Designing a minibinder against a TY-Chap central domain

A phenylalanine on one of the target's strands stood out at this site, a flat, greasy side chain among several acidic ones. The target was a TY-Chap central domain-containing protein from unclassified Actinomycetes, and the binder had 84 residues. All structures and binding effects here were computed and would need confirming at the bench.

Target sequence: MTLIPNLVEQIPGRVLELGVEELRESLREILFNLDSAVEDLADGTMRIAYNNTAVFVDVGAQALGESIVRTLVTIASPVLREVVISSPLCEWIATNGWRYVFGHVTLDAFMGIGEIEFQHRLLGEHLEADEFEASVLAVVGTADQLVETLQARFGGLRYTD

Starting binder: SELEELKEEMLEFLEEEFGEYGEVEFVESTNSFVSYLEDKEIAEDLVEAGEEEYEDEALELGYRPVLHVRPRYGKYRARVHIIN

This is the structural model for those sequences.
Amino acid sequence: MTLIPNLVEQIPGRVLELGVEELRESLREILFNLDSAVEDLADGTMRIAYNNTAVFVDVGAQALGESIVRTLVTIASPVLREVVISSPLCEWIATNGWRYVFGHVTLDAFMGIGEIEFQHRLLGEHLEADEFEASVLAVVGTADQLVETLQARFGGLRYTD
Amino acid sequence: SELEELKEEMLEFLEEEFGEYGEVEFVESTNSFVSYLEDKEIAEDLVEAGEEEYEDEALELGYRPVLHVRPRYGKYRARVHIIN
Repeated sequence: MTLIPNLVEQIPGRVLELGVEELRESLREILFNLDSAVEDLADGTMRIAYNNTAVFVDVGAQALGESIVRTLVTIASPVLREVVISSPLCEWIATNGWRYVFGHVTLDAFMGIGEIEFQHRLLGEHLEADEFEASVLAVVGTADQLVETLQARFGGLRYTD
Repeated sequence: SELEELKEEMLEFLEEEFGEYGEVEFVESTNSFVSYLEDKEIAEDLVEAGEEEYEDEALELGYRPVLHVRPRYGKYRARVHIIN
């Protein structure tokens, strides 16, 4: 697929009618089967706690070109917060953060203070339950493994701290 | 020191005024007062109160508070970052 679709026509039918709300309800049922303690946050994000982290699932609409809107599912788990930005940290992320089968490491930095997450995104219109479930487990599992490793090297606080 | 006393006074004040809405923590490594609050307006009030009460004292010591509020993990992170 090109990065900027030329001559992309409106896709008619059921795909364009799939609502963010209907998808969120479907995904919530899957999350509930994984963990009955799943929480709905005030902004509609869904959360499951796990060891030294949590997994957050958000469903939204995303424009893909001029006339195409698709649902986007974002699965994210915090790794560290209150991390002082350093060259070794940036080098680690640039050289290692992309080497996962599902997801990638992100660094969100303001004024020298960073937050590290592990996240993965999926298109929602044809998302199968098995793919979603595998993605959730991969994201939260990977983030949980990274917490101890990265904190030992770069400091910062855990989500659960 | 005078800076450590200022930090203790700021923490005590912010906890007294806002602690019922969420724990206020001072993070030494990032030199910041941090709190995660459910209500955006309260998070904004926290950072404004920190500035209004202590900006002059901080400036006399050569420090400036920098204020941040942003949505984070279903809450709003309020930050008063003390920079030199």

The binder initially faced the target with its strands and loops. Its E25 and Y36 met target R81, while V27, T30 and R79 gathered around target E82. Binder R70, R72 and R77 paired with the target's acidic D108, E115 and E117, and binder Y73 lay against target F56, P78 and Y159. Each design below was built on the best so far, the working design, and every edit refers to the binder.

With F26L+Y54F engineered in, the target was predicted to find the binder a tighter partner. Neither position, on the first strand and second helix respectively, made steady target contact before or after. Binder T30 even lost its hold on target E82, and Y73 its hydrogen bond to target E117, so the contacts did not explain the gain. This became the working design.

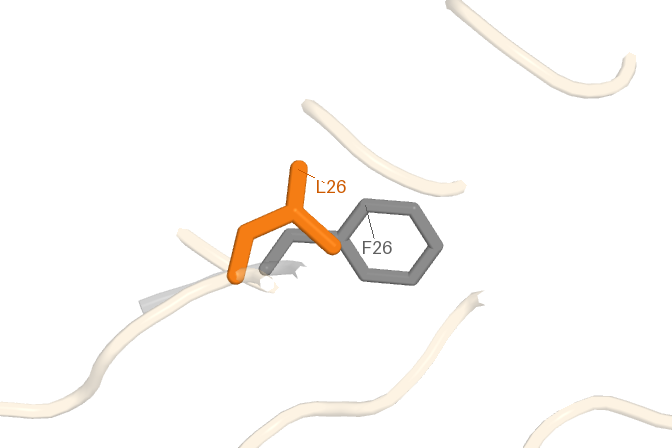
F26L, with no target residue near enough to draw; close-ups show old side chains in gray, new ones in orange and target residues in blue. The close-ups each come from a single predicted structure, whose polar contacts are dashed; the description keeps to bonds found in a majority of the models.

When Y36R+E38M+R77Q was made, predicted recognition of the target deteriorated sharply, and no reliable pose emerged. Y36 had rested on target R81, R77 had paired with target E115, and E38 had no steady partner. An arginine facing R81 could have been repelled, though the edits could not be separated.

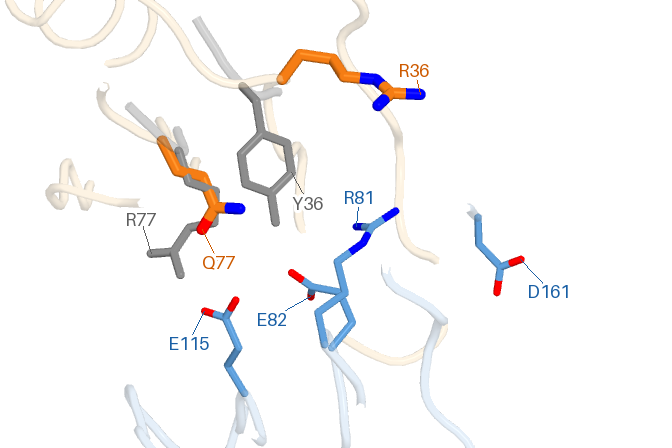
Y36R and R77Q with target R81, E82 and E115.

On the next prediction, S32D+R70G made binding much weaker. S32 had only grazed target I113, whereas aspartate packed there and brought a negative charge close to target E82. Glycine erased R70's salt bridges to target D108 and, in the working design, E115. Either could have hurt.

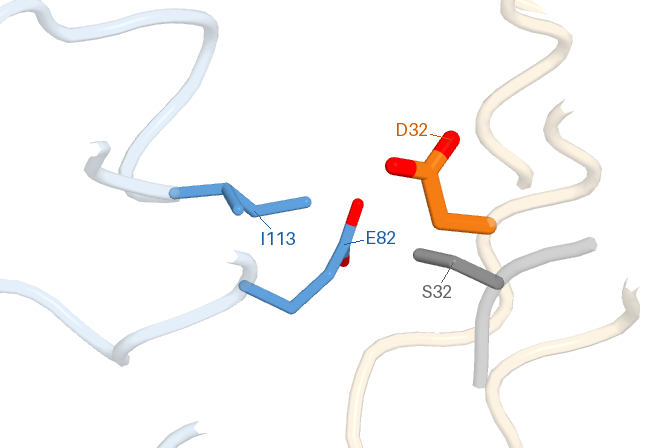
S32D with target E82 and I113.

Predicted binding with Y36F+I83V worsened. Phenylalanine still lay against target R81 but lacked the hydroxyl, and the shorter valine on the fourth strand lost a faint touch on target M111. Which small loss mattered was unclear.

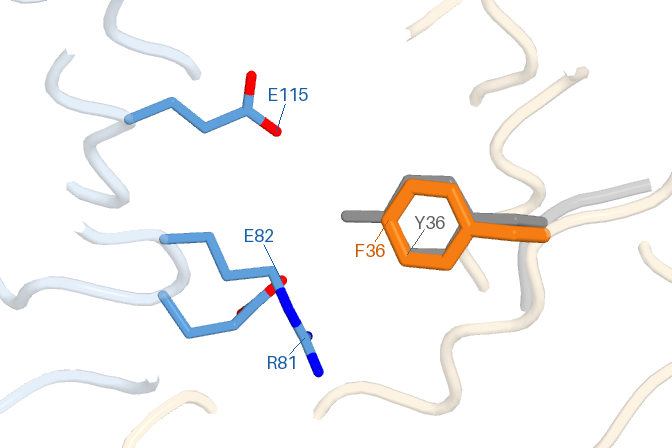
Y36F with target R81, E82 and E115.

In the V27N+H68F variant, the modelled bond with the target was far weaker than in the working design. V27 had nestled against target E82 and L157, and H68, on the third strand, against target F110. Polar asparagine may have suited the leucine poorly, but there was no dependable pose to inspect.

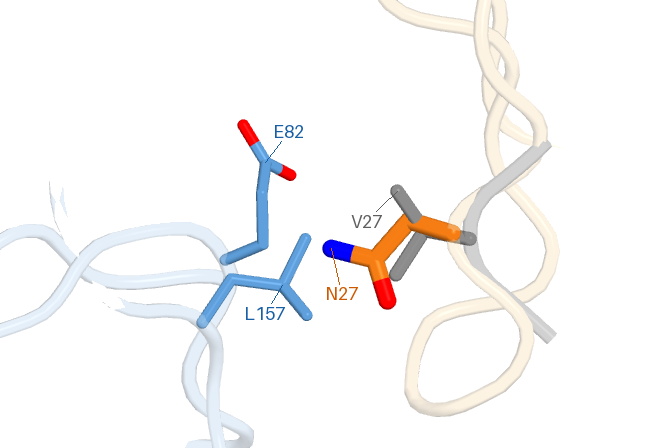
V27N with target E82 and L157, the variant overlaid on the earlier design's pose.

As a result of Y36I+R79Q, much predicted affinity was lost, and the binder's placement became uncertain. Isoleucine removed the ring that had met target R81. Neutral glutamine could not replace R79's salt bridge to target E82, and R79 had also leaned on target I113.

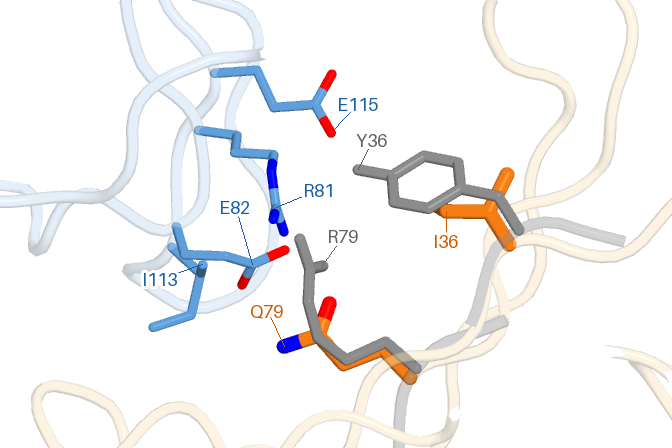
R79Q and Y36I with target R81, E82, I113 and E115.

With V27A+H81F built in, the target was expected to find the binder a far looser partner. No trustworthy pose was found. Alanine offered less surface for target E82 and L157, while phenylalanine was bulkier than the histidine that had sat on target I113, so either a gap or crowding was plausible.

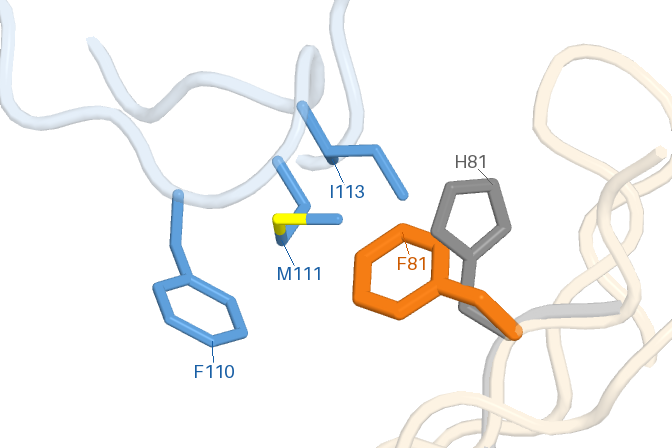
H81F with target F110, M111 and I113, the variant overlaid on the earlier design's pose.

Once H68F+R70Y was made, computed recognition deteriorated badly, leaving no settled pose. Tyrosine removed the positive charge between target D108 and E115. An extra aromatic ring beside target F110 sounded attractive, but both designs containing H68F fared poorly, although it was never tested alone.

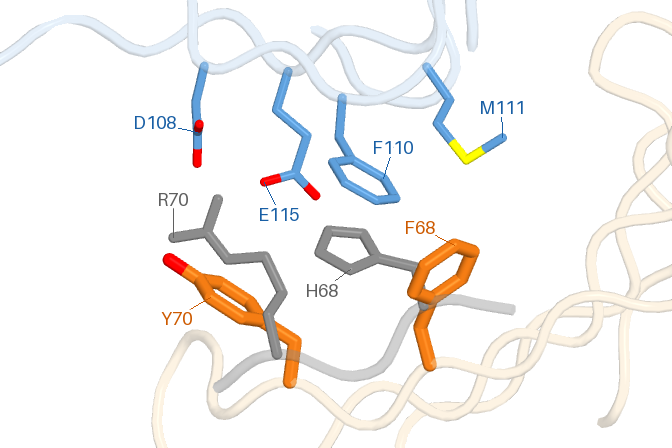
H68F and R70Y with target D108, F110, M111 and E115.

By prediction, R70K+R72S made binding stronger. Lysine kept the salt bridges to target D108 and E115. Serine gave up R72's bridges to target E115 and E117, only brushing the former, while binder Y73 regained its hydrogen bond to E117 and slipped off target Y159. Removing a long neighbor may have let that tyrosine resettle. Both edits were carried forward.

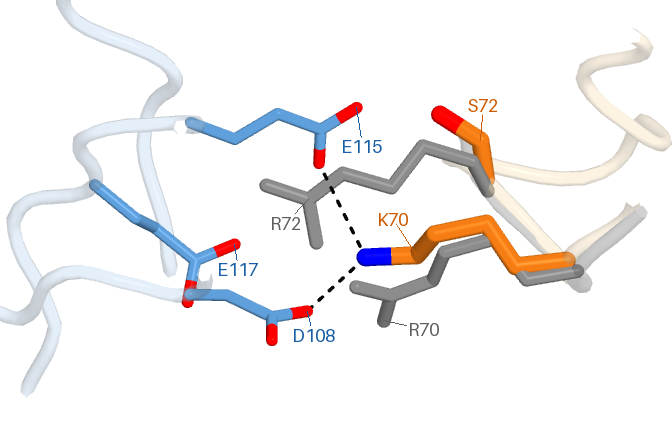
R70K and R72S with target D108, E115 and E117.

Modelled binding with E8A+H68Q+R77L improved. Position 8, on the first helix, stayed clear of the target, glutamine lay on target F110 as histidine had, and leucine traded R77's salt bridge for a light touch on target E115. Binder T30 recovered its contacts with target E82 as binder V34 lost its own, and Y73 returned to target Y159. No single edit could be credited, but R77's charge was evidently dispensable here. This became the working design.

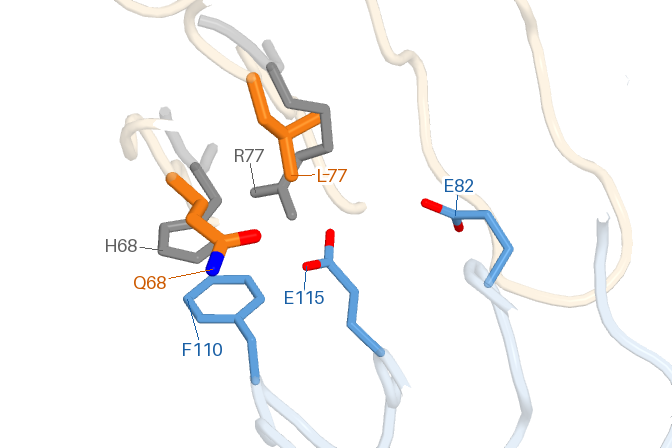
H68Q and R77L with target E82, F110 and E115.

In the T30R+Y36F+Q68L variant, the predicted bond was much weaker than in the working design, with no convincing pose. T30 had hydrogen bonded to target E82 and fitted against target I113, perhaps too snug a spot for arginine. The side chains facing target R81 and F110 also lost their polar groups.

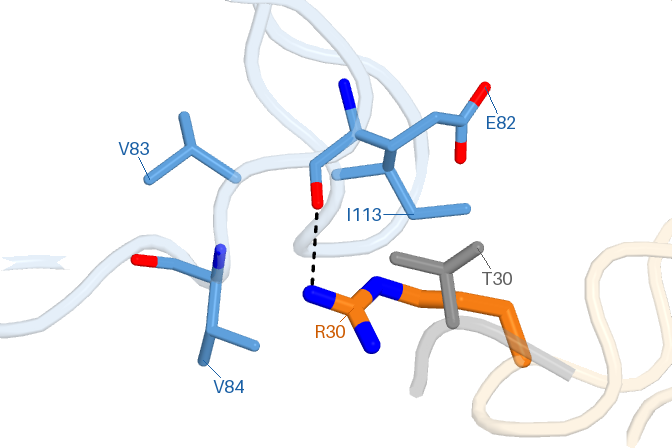
T30R with target E82, V83, V84 and I113.

As a result of Y36D+Q68I+R79K, computed affinity fell steeply. Aspartate made no steady contact with target R81 despite the opposite charge, while isoleucine still touched target F110. Lysine kept the bridge to target E82 but lost R79's packing on target F110 and I113, suggesting that charge alone was not enough at that position.

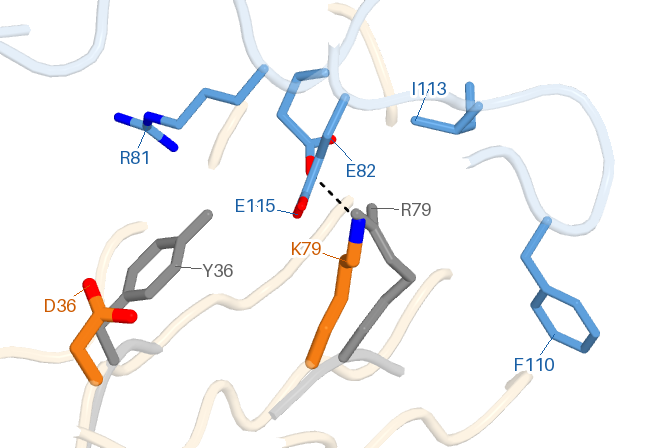
R79K and Y36D with target R81, E82, F110, I113 and E115.

With V66A+L77F+R79L introduced, the target was predicted to find the binder a much looser partner, and the pose was unresolved. V66 had only skimmed target F110 and M111, as L77 had target E115. The likeliest cost was at position 79, where leucine could offer packing but no charge for target E82.

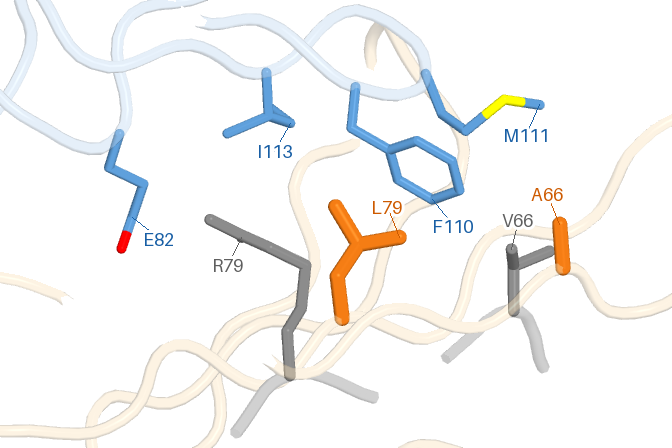
R79L and V66A with target E82, F110, M111 and I113.

When Y73S+L77M+R79E was made, expected recognition deteriorated severely, without a credible pose. Serine removed the ring spanning target F56, P78 and Y159, and glutamate put a like charge where R79 had met target E82. Both looked costlier than the mild swap to methionine beside target E115.

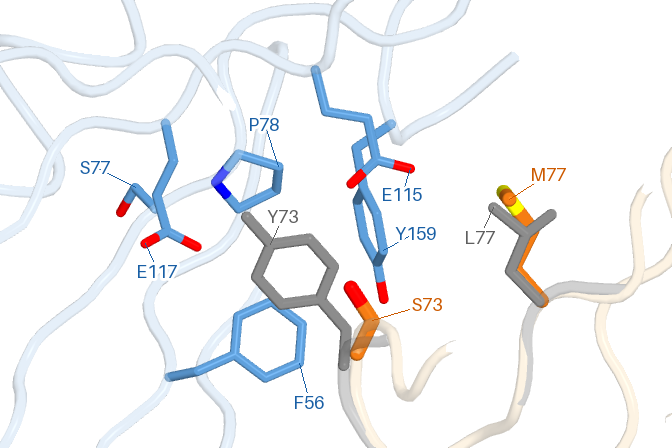
Y73S and L77M with target F56, P78, E115, E117 and Y159, the variant overlaid on the earlier design's pose.

On this prediction, L67F+K70R+G74P made binding far weaker. Position 67 still just grazed target F110, and arginine kept the bridges to target D108 and E115. Proline gained packing on target L41 and F56, but binder Y73 left target P78, E117 and Y159 for D43 and T45. A stiffer loop may have pulled the tyrosine out of place.

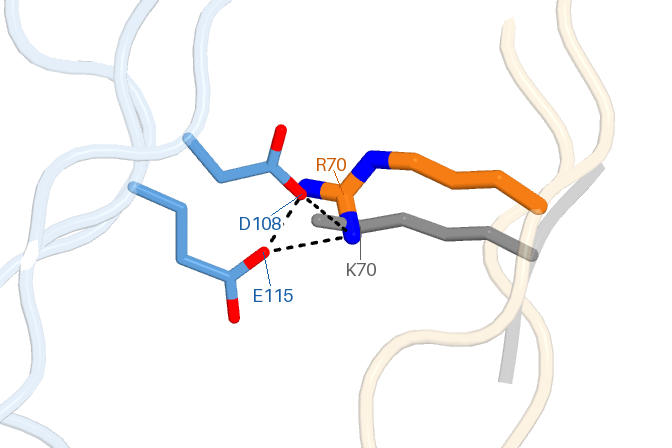
K70R with target D108 and E115.

The best design overall combined E8A+F26L+Y54F+H68Q+R70K+R72S+R77L. It had a confidently modelled interface and was predicted to bind far better than the start.

Final binder: SELEELKAEMLEFLEEEFGEYGEVELVESTNSFVSYLEDKEIAEDLVEAGEEEFEDEALELGYRPVLQVKPSYGKYLARVHIIN

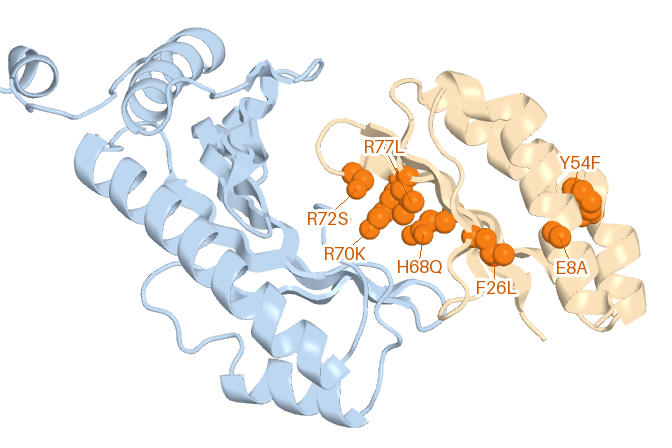
The final complex, with the target in pale blue, the binder in pale orange and side chains changed from the start as orange spheres.

Since edits always came in groups, the lessons were inferences. The predictions favored a positive charge at binder position 70 for target D108 and E115, and arginine at 79, which both paired with target E82 and packed on F110 and I113. They favored binder tyrosines at 73, over target F56, P78 and Y159 with a hydrogen bond to E117, and at 36, joining E25 against target R81. Compact V27 and T30 suited the area around target E82, while binder Q68, H81 and I83 covered target F110, I113 and M111.

The predictions did not require a salt bridge at every opportunity, as the arginines at binder 72 and 77 proved expendable. They disfavored designs with acids near target E82, purely hydrophobic side chains at binder 68, or proline next to binder Y73.